# Mutational analysis of a minibinder against a Parcubacteria superoxide dismutase

A phenylalanine on a β-strand marks the target site on this superoxide dismutase from the Parcubacteria group. Its backbone is available to pair with another strand, and its ring offers a surface for packing. The binder examined here is a 63-residue minibinder. All structures and changes in binding described below are computational predictions, not experimental observations.

Target sequence: MPLKAEGSLAKAAEEKYGEQGLIAHVKEVAGSRGIGWVVVYADPDAKTLHTVFVNDHELGQLAGLPIILALDVWEHAFMVDYVPAEKKNYVDAFFANLNWSVVEKRFDATI

Starting binder sequence: SFYRNPGNAEYQLVVRQGRRIVRRYFRSKRELREALREADRIVEEWGDDGPVSVELLIMPRRR

Predicted starting complex, target first:
């Protein structure tokens, strides 16, 4: 299921990250670092999102903020044989297989 | 940053935009929420100067 352009998650992402939206922002963060996680938290009290690169394998639920999306860039085979196009392809495949209705449901449950 | 490295920090939050960088050190995961909200306020004050990165770094353990 694709991300709903008129949904509450898409609107929150556009407000914080502009027209590029959430997907482009997450890809940008994933492309800028080596190994770790790209995590999107919802912050219902502040009515915003936080996209964070986490350099630890032990991610856990932090600070009571719900995680709505986590992109794993810890892939050892990926990192051992890293070519920039292969990382991009991996990230593109993650989003191509992502069920956005699950992500949106997680976000909607926080509001 | 409003929290300097006290020598026993467990976490570091790093916010970058272009040449701007700010770091916040803390010992508890419970502080992460406020650190993230402060990062948003700082980035807002910086204005639009390209991509923003926010990184959470787990500090090395001391022996």
């Amino acid at each position: 299921m694709p991300l709903k352009a008129e949904g509450s998650l898409a609107k929150a992402a556009e407000e914080k990250y502009g027209e590029q939206g959430l997907i482009a922002h997450v890809k940008e963060v994933a492309g800028s670092r080596g190994i770790g996680w790209v995590v999107v938290y919802a912050d219902p009290d502040a009515k915003t999102l936080h996209t964070v690169f986490v350099n630890d394998h032990e991610l856990g639920q932090l600070a009571g903020l719900p995680i709505i999306l986590a992109l794993d860039v810890w892939e050892h085979a990926f990192m051992v044989d890293y070519v920039p196009a292969e990382k991009k392809n991996y990230v593109d495949a993650f989003f191509a297989n992502l069920n956005w209705s699950v992500v949106e449901k997680r976000f909607d449950a926080t509001i | 940053s409003f929290y300097r490295n006290p020598g026993n920090a467990e976490y570091q939050l790093v916010v970058r935009q272009g040449r701007r960088i700010v770091r916040r050190y803390f010992r508890s995961k419970r502080e992460l929420r406020e650190a993230l909200r402060e990062a948003d306020r700082i980035v807002e004050e910086w204005g639009d100067d390209g991509p923003v990165s926010v990184e959470l770094l787990i500090m090395p353990r001391r022996r």

In the starting model, the binder's third strand runs along target Phe53 and Asn55, joined to them by backbone hydrogen bonds. Its first helix lies against target His50, Leu62, Ala63 and Leu65, and forms salt bridges with target Lys16 and Asp43. Each mutant is made from, and compared with, the best design so far, called the template. All mutations are in the binder.

## 1. D40Q

The D40Q mutant ranks far worse than the starting design. Binder Asp40, on the first helix, forms a salt bridge with target Lys16, whereas the glutamine mutant cannot be placed reliably on the target. An amide can form hydrogen bonds but carries no charge, which suggests that the attraction to the lysine helps to locate the helix.

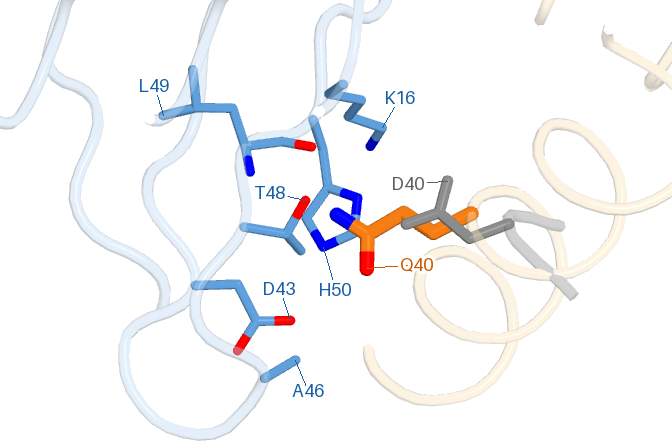
D40Q laid onto the template's pose near target Lys16 and His50, with the old side chain in gray, the new one in orange and target residues in blue. These views use one predicted model apiece and draw its polar contacts as dashes; the text goes by what most predictions agree on, which may be fewer bonds.

## 2. R37K

With R37K, the binder comes out behind in the prediction. Arg37, on the same helix, forms a salt bridge with target Asp43 and rests against target Ala46. Lysine keeps the charge, yet the model finds no dependable binding arrangement. The flat guanidinium group of arginine probably meets the carboxylate with a reach and geometry that an amine cannot match.

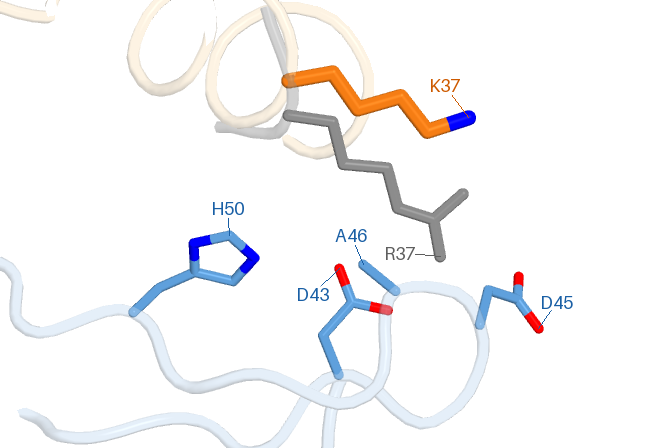
R37K beside target Asp43, Asp45, Ala46 and His50.

## 3. R37N+E55Y

R37N+E55Y is expected to be a weaker binder than the template. It removes the helix's salt bridge to target Asp43, and also replaces Glu55 on the third strand, which pairs with target Arg33 and lies against target Phe53. The resulting complex is too uncertain for new contacts to be assigned. Loss of Arg37 is a plausible cause, given R37K, but the two effects cannot be separated.

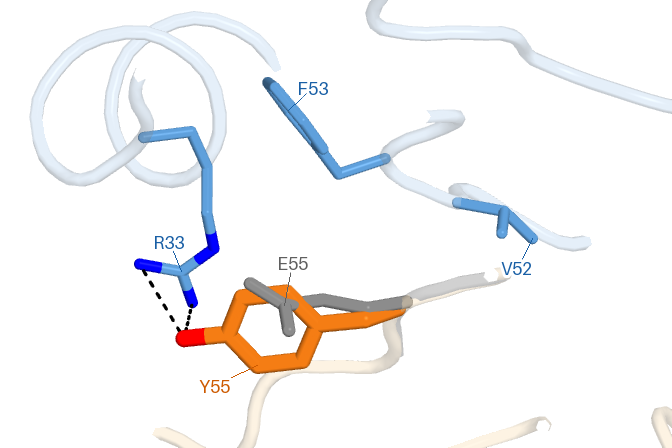
The E55Y mutation with target Arg33, Val52 and Phe53.

## 4. R37N+E55T

Combining the mutations as R37N+E55T gives a design that ranks far worse. The same salt bridges are removed, and again no trustworthy pose emerges. Threonine generally suits β-strands, but that preference does not rescue this pair. Its smaller side chain may cover target Phe53 less well than tyrosine does when Arg37 is absent, although no contacts are available to support this.

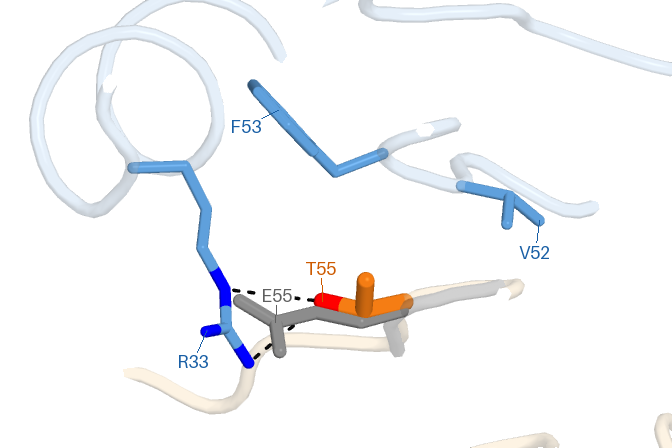
The E55T mutation with target Arg33, Val52 and Phe53.

## 5. E10S+Q17N

E10S+Q17N ranks about level with the starting design, which remains the template. Both positions lie on the binder's first strand, and neither keeps a consistent contact with the target before or after mutation. Elsewhere, the salt bridge from binder Glu55 to target Arg33 disappears, a hint that it contributes little.

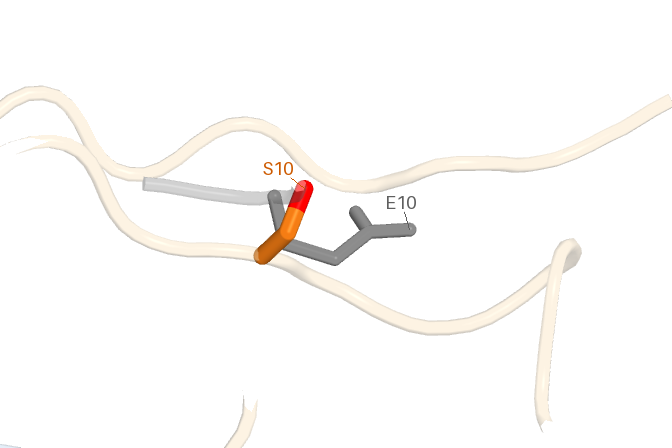
The E10S mutation, with no target residue near enough to be drawn.

## 6. L36I

The prediction puts L36I behind the template. Leu36, on the helix, packs against target His50, and with isoleucine the binder's placement becomes uncertain. The two residues are alike in size and hydrophobicity, so shape is the likely difference. Isoleucine branches next to the backbone, which is less favorable in a helix and changes where its bulk meets the target.

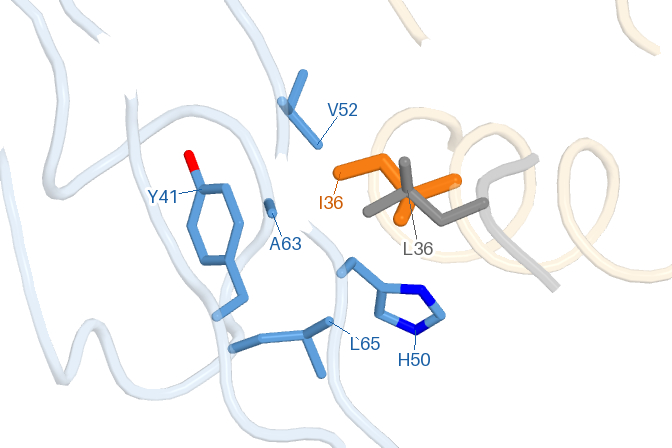
L36I among target Tyr41, His50, Val52, Ala63 and Leu65.

## 7. P51E

P51E leaves the ranking essentially unchanged and is not retained. Pro51, in a binder loop, only grazes target Glu28. Glutamate packs against that residue but also brings like charges together, so any benefit of closer contact may be offset by repulsion.

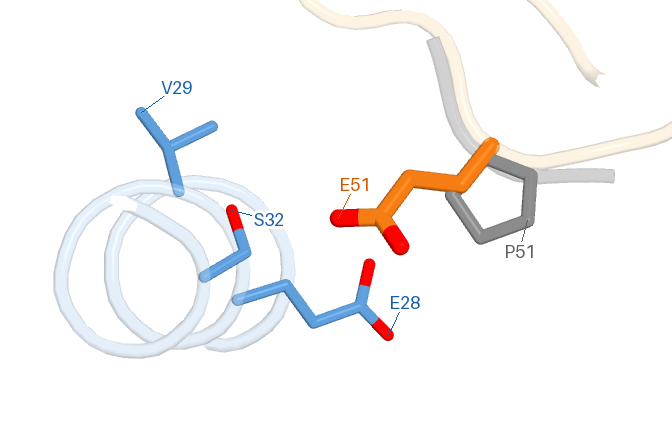
P51E near target Glu28, Val29 and Ser32.

## 8. R33K

The R33K mutant ranks better and becomes the template. Binder Arg33, on the helix, donates a hydrogen bond to the backbone of target Ala63 and lies against target Leu65. Lysine keeps the packing and gives up the hydrogen bond. The contacts do not explain the gain, though they suggest that the aliphatic stem is the useful part of this side chain.

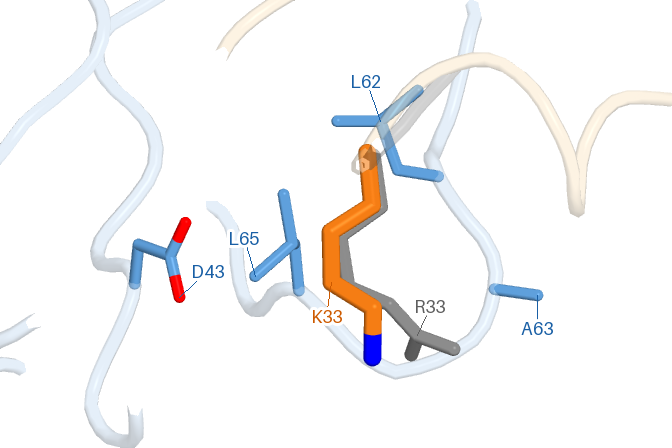
R33K with target Asp43, Leu62, Ala63 and Leu65.

## 9. I58K

I58K comes out ahead in the prediction and is carried forward with R33K. On the third strand, both isoleucine and lysine pack against target Asp56. The mutant also recovers a backbone hydrogen bond to target Asn55, seen in the starting design but not in the R33K template, and binder Lys29 gains a hydrogen bond to the backbone of target Glu58. A positive side chain plausibly suits this acidic patch better than a hydrophobic one.

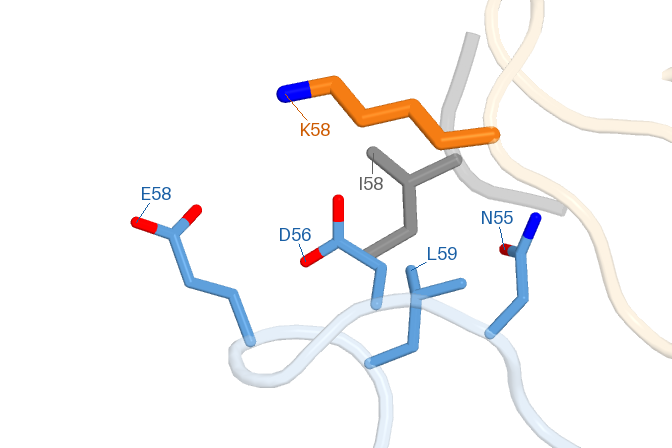
I58K beside target Asn55, Asp56, Glu58 and Leu59.

## 10. D40E

D40E is expected to give a weaker binder. The longer acid keeps the salt bridge to target Lys16 and adds packing and a hydrogen bond with target His50. Binder Leu32 and Leu57 gain contact with target Leu59 and Phe53, respectively. However, binder Lys29 loses its bond to target Glu58, and binder Leu56 leaves target Val54. The extra methylene may shift the whole binder, so that position 40 appears to need the length of aspartate as well as its charge.

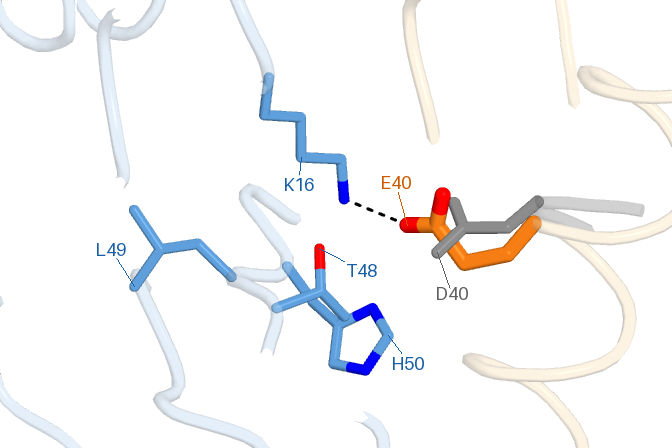
D40E with target Lys16, Thr48, Leu49 and His50.

## 11. K33F+D40Q

K33F+D40Q falls far behind in the prediction. In the template, Lys33 rests on target Leu65 and Asp40 pairs with target Lys16, while the mutant has no well-defined position on the target. D40Q was already very damaging in the starting design and could account for this result, so little can be concluded about phenylalanine at position 33.

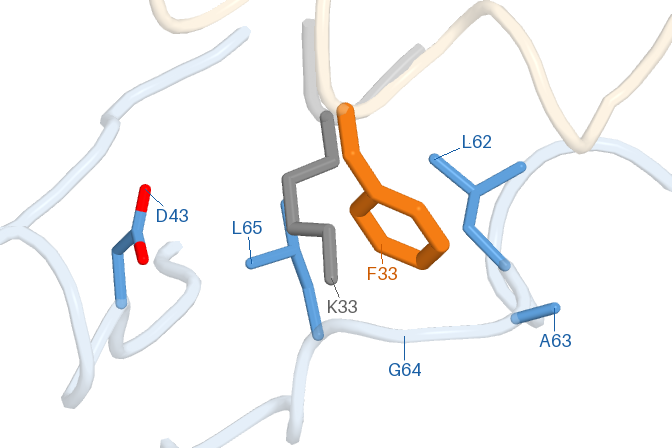
K33F laid onto the template's pose near target Asp43, Leu62, Ala63 and Leu65.

## 12. L57F

The L57F mutant ranks worse. This third-strand position packs against target Asn55 as either leucine or phenylalanine, but the neighboring binder Lys58 loses its backbone hydrogen bond to that asparagine. The larger ring finds no new partner and may displace the end of the strand.

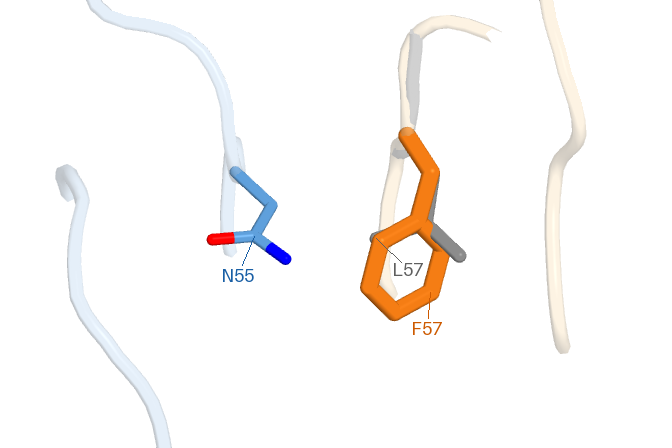
L57F next to target Asn55.

## 13. Y11L+K29R

Weaker binding is expected for Y11L+K29R. On the first strand, leucine preserves the contact of Tyr11 with target Leu59. On the helix, arginine still lies against target Leu62 but lacks the hydrogen bond from Lys29 to the backbone of target Glu58. Binder Lys58 gains a salt bridge with target Asp56 and contact with target Leu59, while losing its backbone bond to target Asn55. The new side-chain contacts apparently do not make up for the lost hydrogen bonds, though neither mutation can be blamed individually.

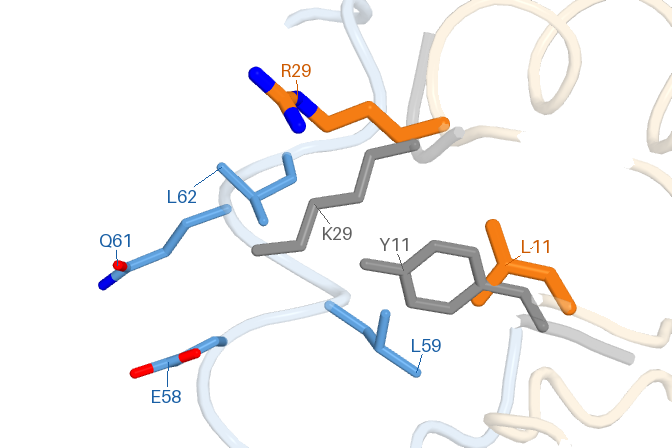
Y11L+K29R with target Glu58, Leu59, Gln61 and Leu62.

## 14. E55R

E55R comes out about even with the template and is not kept. The salt bridge from Glu55 to target Arg33 gives way to hydrogen bonds with target Ser32 and the backbone of target Arg33, while packing on target Phe53 persists. Tolerance of a charge reversal suggests that the original ion pair is replaceable.

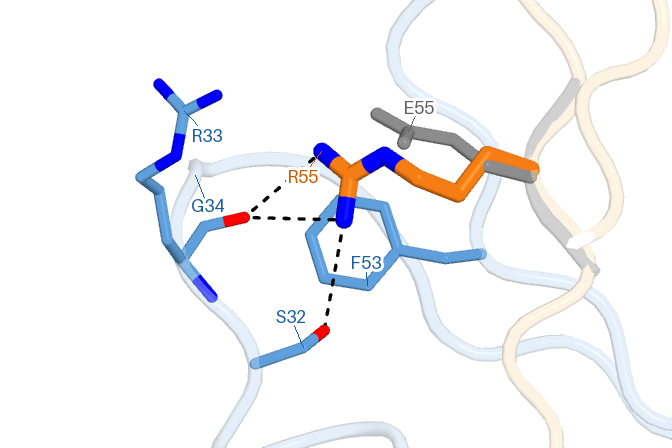
E55R near target Ser32, Arg33, Gly34 and Phe53.

## 15. E55I

For E55I, the ranking is much the same, and the template stands. Isoleucine loses the salt bridge to target Arg33 and offers no polar substitute, but it still covers target Phe53. Glutamate, arginine and isoleucine all share this contact, which may be the main contribution of position 55.

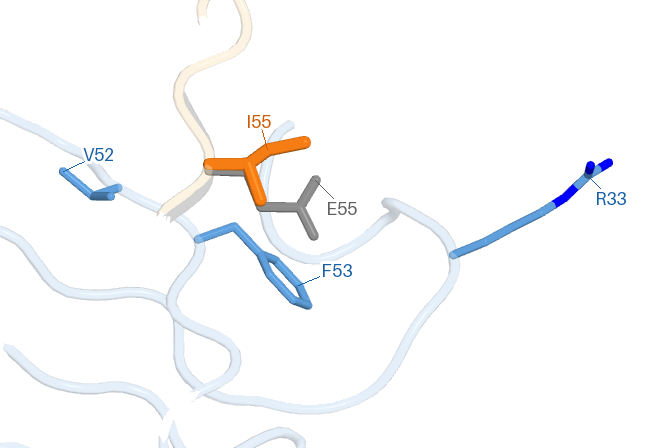
E55I beside target Arg33, Val52 and Phe53.

## 16. K29Y

K29Y is expected to be a much weaker binder. Tyrosine exchanges the hydrogen bond to the backbone of target Glu58 for bonds to the backbone of target Gln61 and Ala63, and packs against target Leu62 and Ala63. Farther away, binder Leu36 loses contact with target Val52, and binder Lys58 loses its backbone bond to target Asn55. The rigid ring seems to be accommodated locally at the expense of both helix and strand.

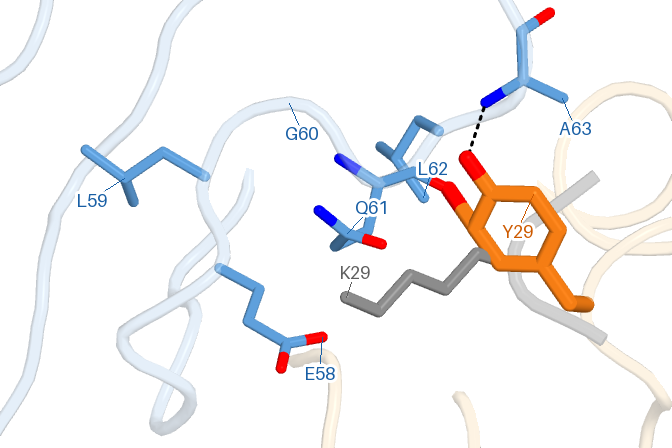
K29Y against the target segment from Glu58 to Ala63.

## 17. K29S

With K29S, the design ranks worse. Serine still touches target Leu62 but makes no bond to the backbone of target Glu58, presumably because it is too short. Binder Tyr11 and Leu32 gain packing on target Leu62 and Gly64, respectively, and binder Lys33 forms a salt bridge with target Asp45. Meanwhile, binder Lys58 loses its contacts with target Asn55 and Asp56. Every replacement of Lys29 loses the bonds to both target Glu58 and Asn55, suggesting that this lysine helps to seat the end of the third strand.

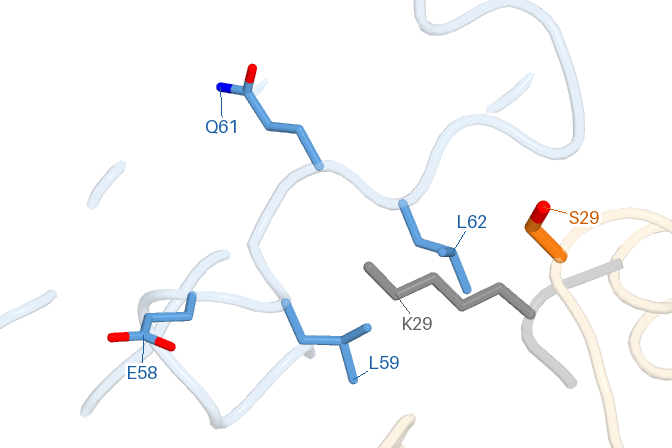
K29S with target Glu58, Leu59, Gln61 and Leu62.

## 18. S53K+E55K

S53K+E55K comes out ahead in the prediction and becomes the template. On the third strand, Ser53 has no lasting target contact, whereas Lys53 brushes target Glu28, Gly31 and Ser32. Lys55 stays on target Phe53 and trades the salt bridge with target Arg33 for a hydrogen bond to its backbone. Binder Lys29 gains a bond to the backbone of target Gln61, and binder Leu56 shifts its packing from target Val54 to Val52. Positive charge near target Glu28 may help, but neither mutation is tested alone, so the gain belongs to the pair.

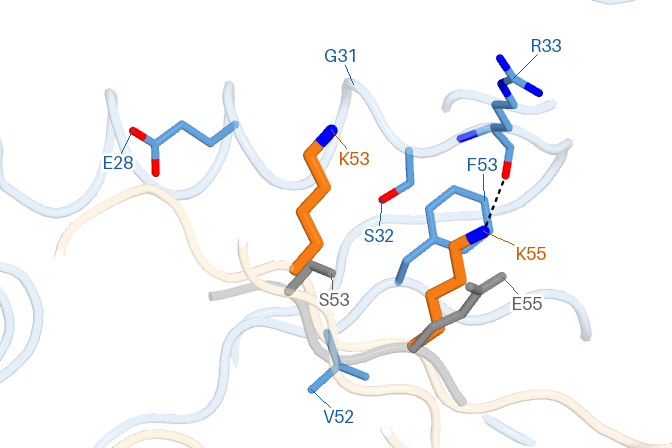
S53K+E55K near target Glu28, Gly31, Ser32, Arg33 and Phe53.

## 19. Y11F

Y11F ranks on a par with the template and is not adopted. Both rings pack against target Leu59 from the binder's first strand, so the tyrosine hydroxyl appears dispensable.

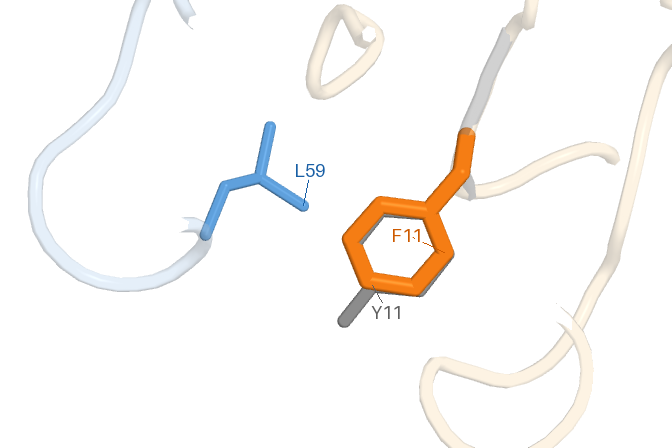
Y11F next to target Leu59.

## The final design and the preferences of the site

The best design is mutant 18, which carries R33K+S53K+E55K+I58K. It ranks far better than the starting design, and its interface is predicted with confidence.

Final binder sequence: SFYRNPGNAEYQLVVRQGRRIVRRYFRSKRELKEALREADRIVEEWGDDGPVKVKLLKMPRRR

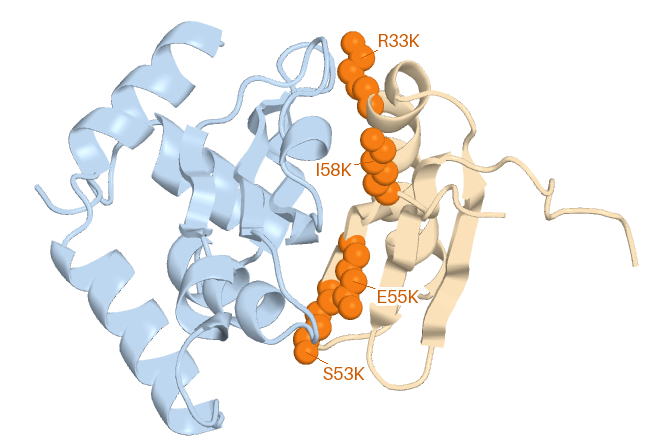
The final complex, with the target in pale blue, the binder in pale orange and the side chains that differ from the start as orange spheres.

The predictions favor a binder that pairs a strand with the target and lays a helix alongside it. On the strand, binder Val54 and Leu56 bond to the backbone of target Phe53, and position 57 does better as leucine than as phenylalanine. Lysine is favored over isoleucine at position 58, where in the final model it bonds through its backbone to target Asn55 and forms a salt bridge with target Glu58. Position 55 accepts varied side chains that cover target Phe53, and lysines at 53 and 55 together rank best.

The helix is more demanding. The predictions favor Lys29 to reach the backbone of target Glu58 and Gln61, Lys33 against target Leu65, and Leu36 against target Tyr41, His50 and Val52. They also favor Arg37 opposite target Asp43, and the short, charged Asp40 opposite target Lys16. The changes to avoid are neutralizing position 40, replacing Lys29, and even seemingly conservative substitutions at positions 36, 37 and 40. Added contacts are not favored when they cost the hydrogen bonds to target Asn55 or Glu58.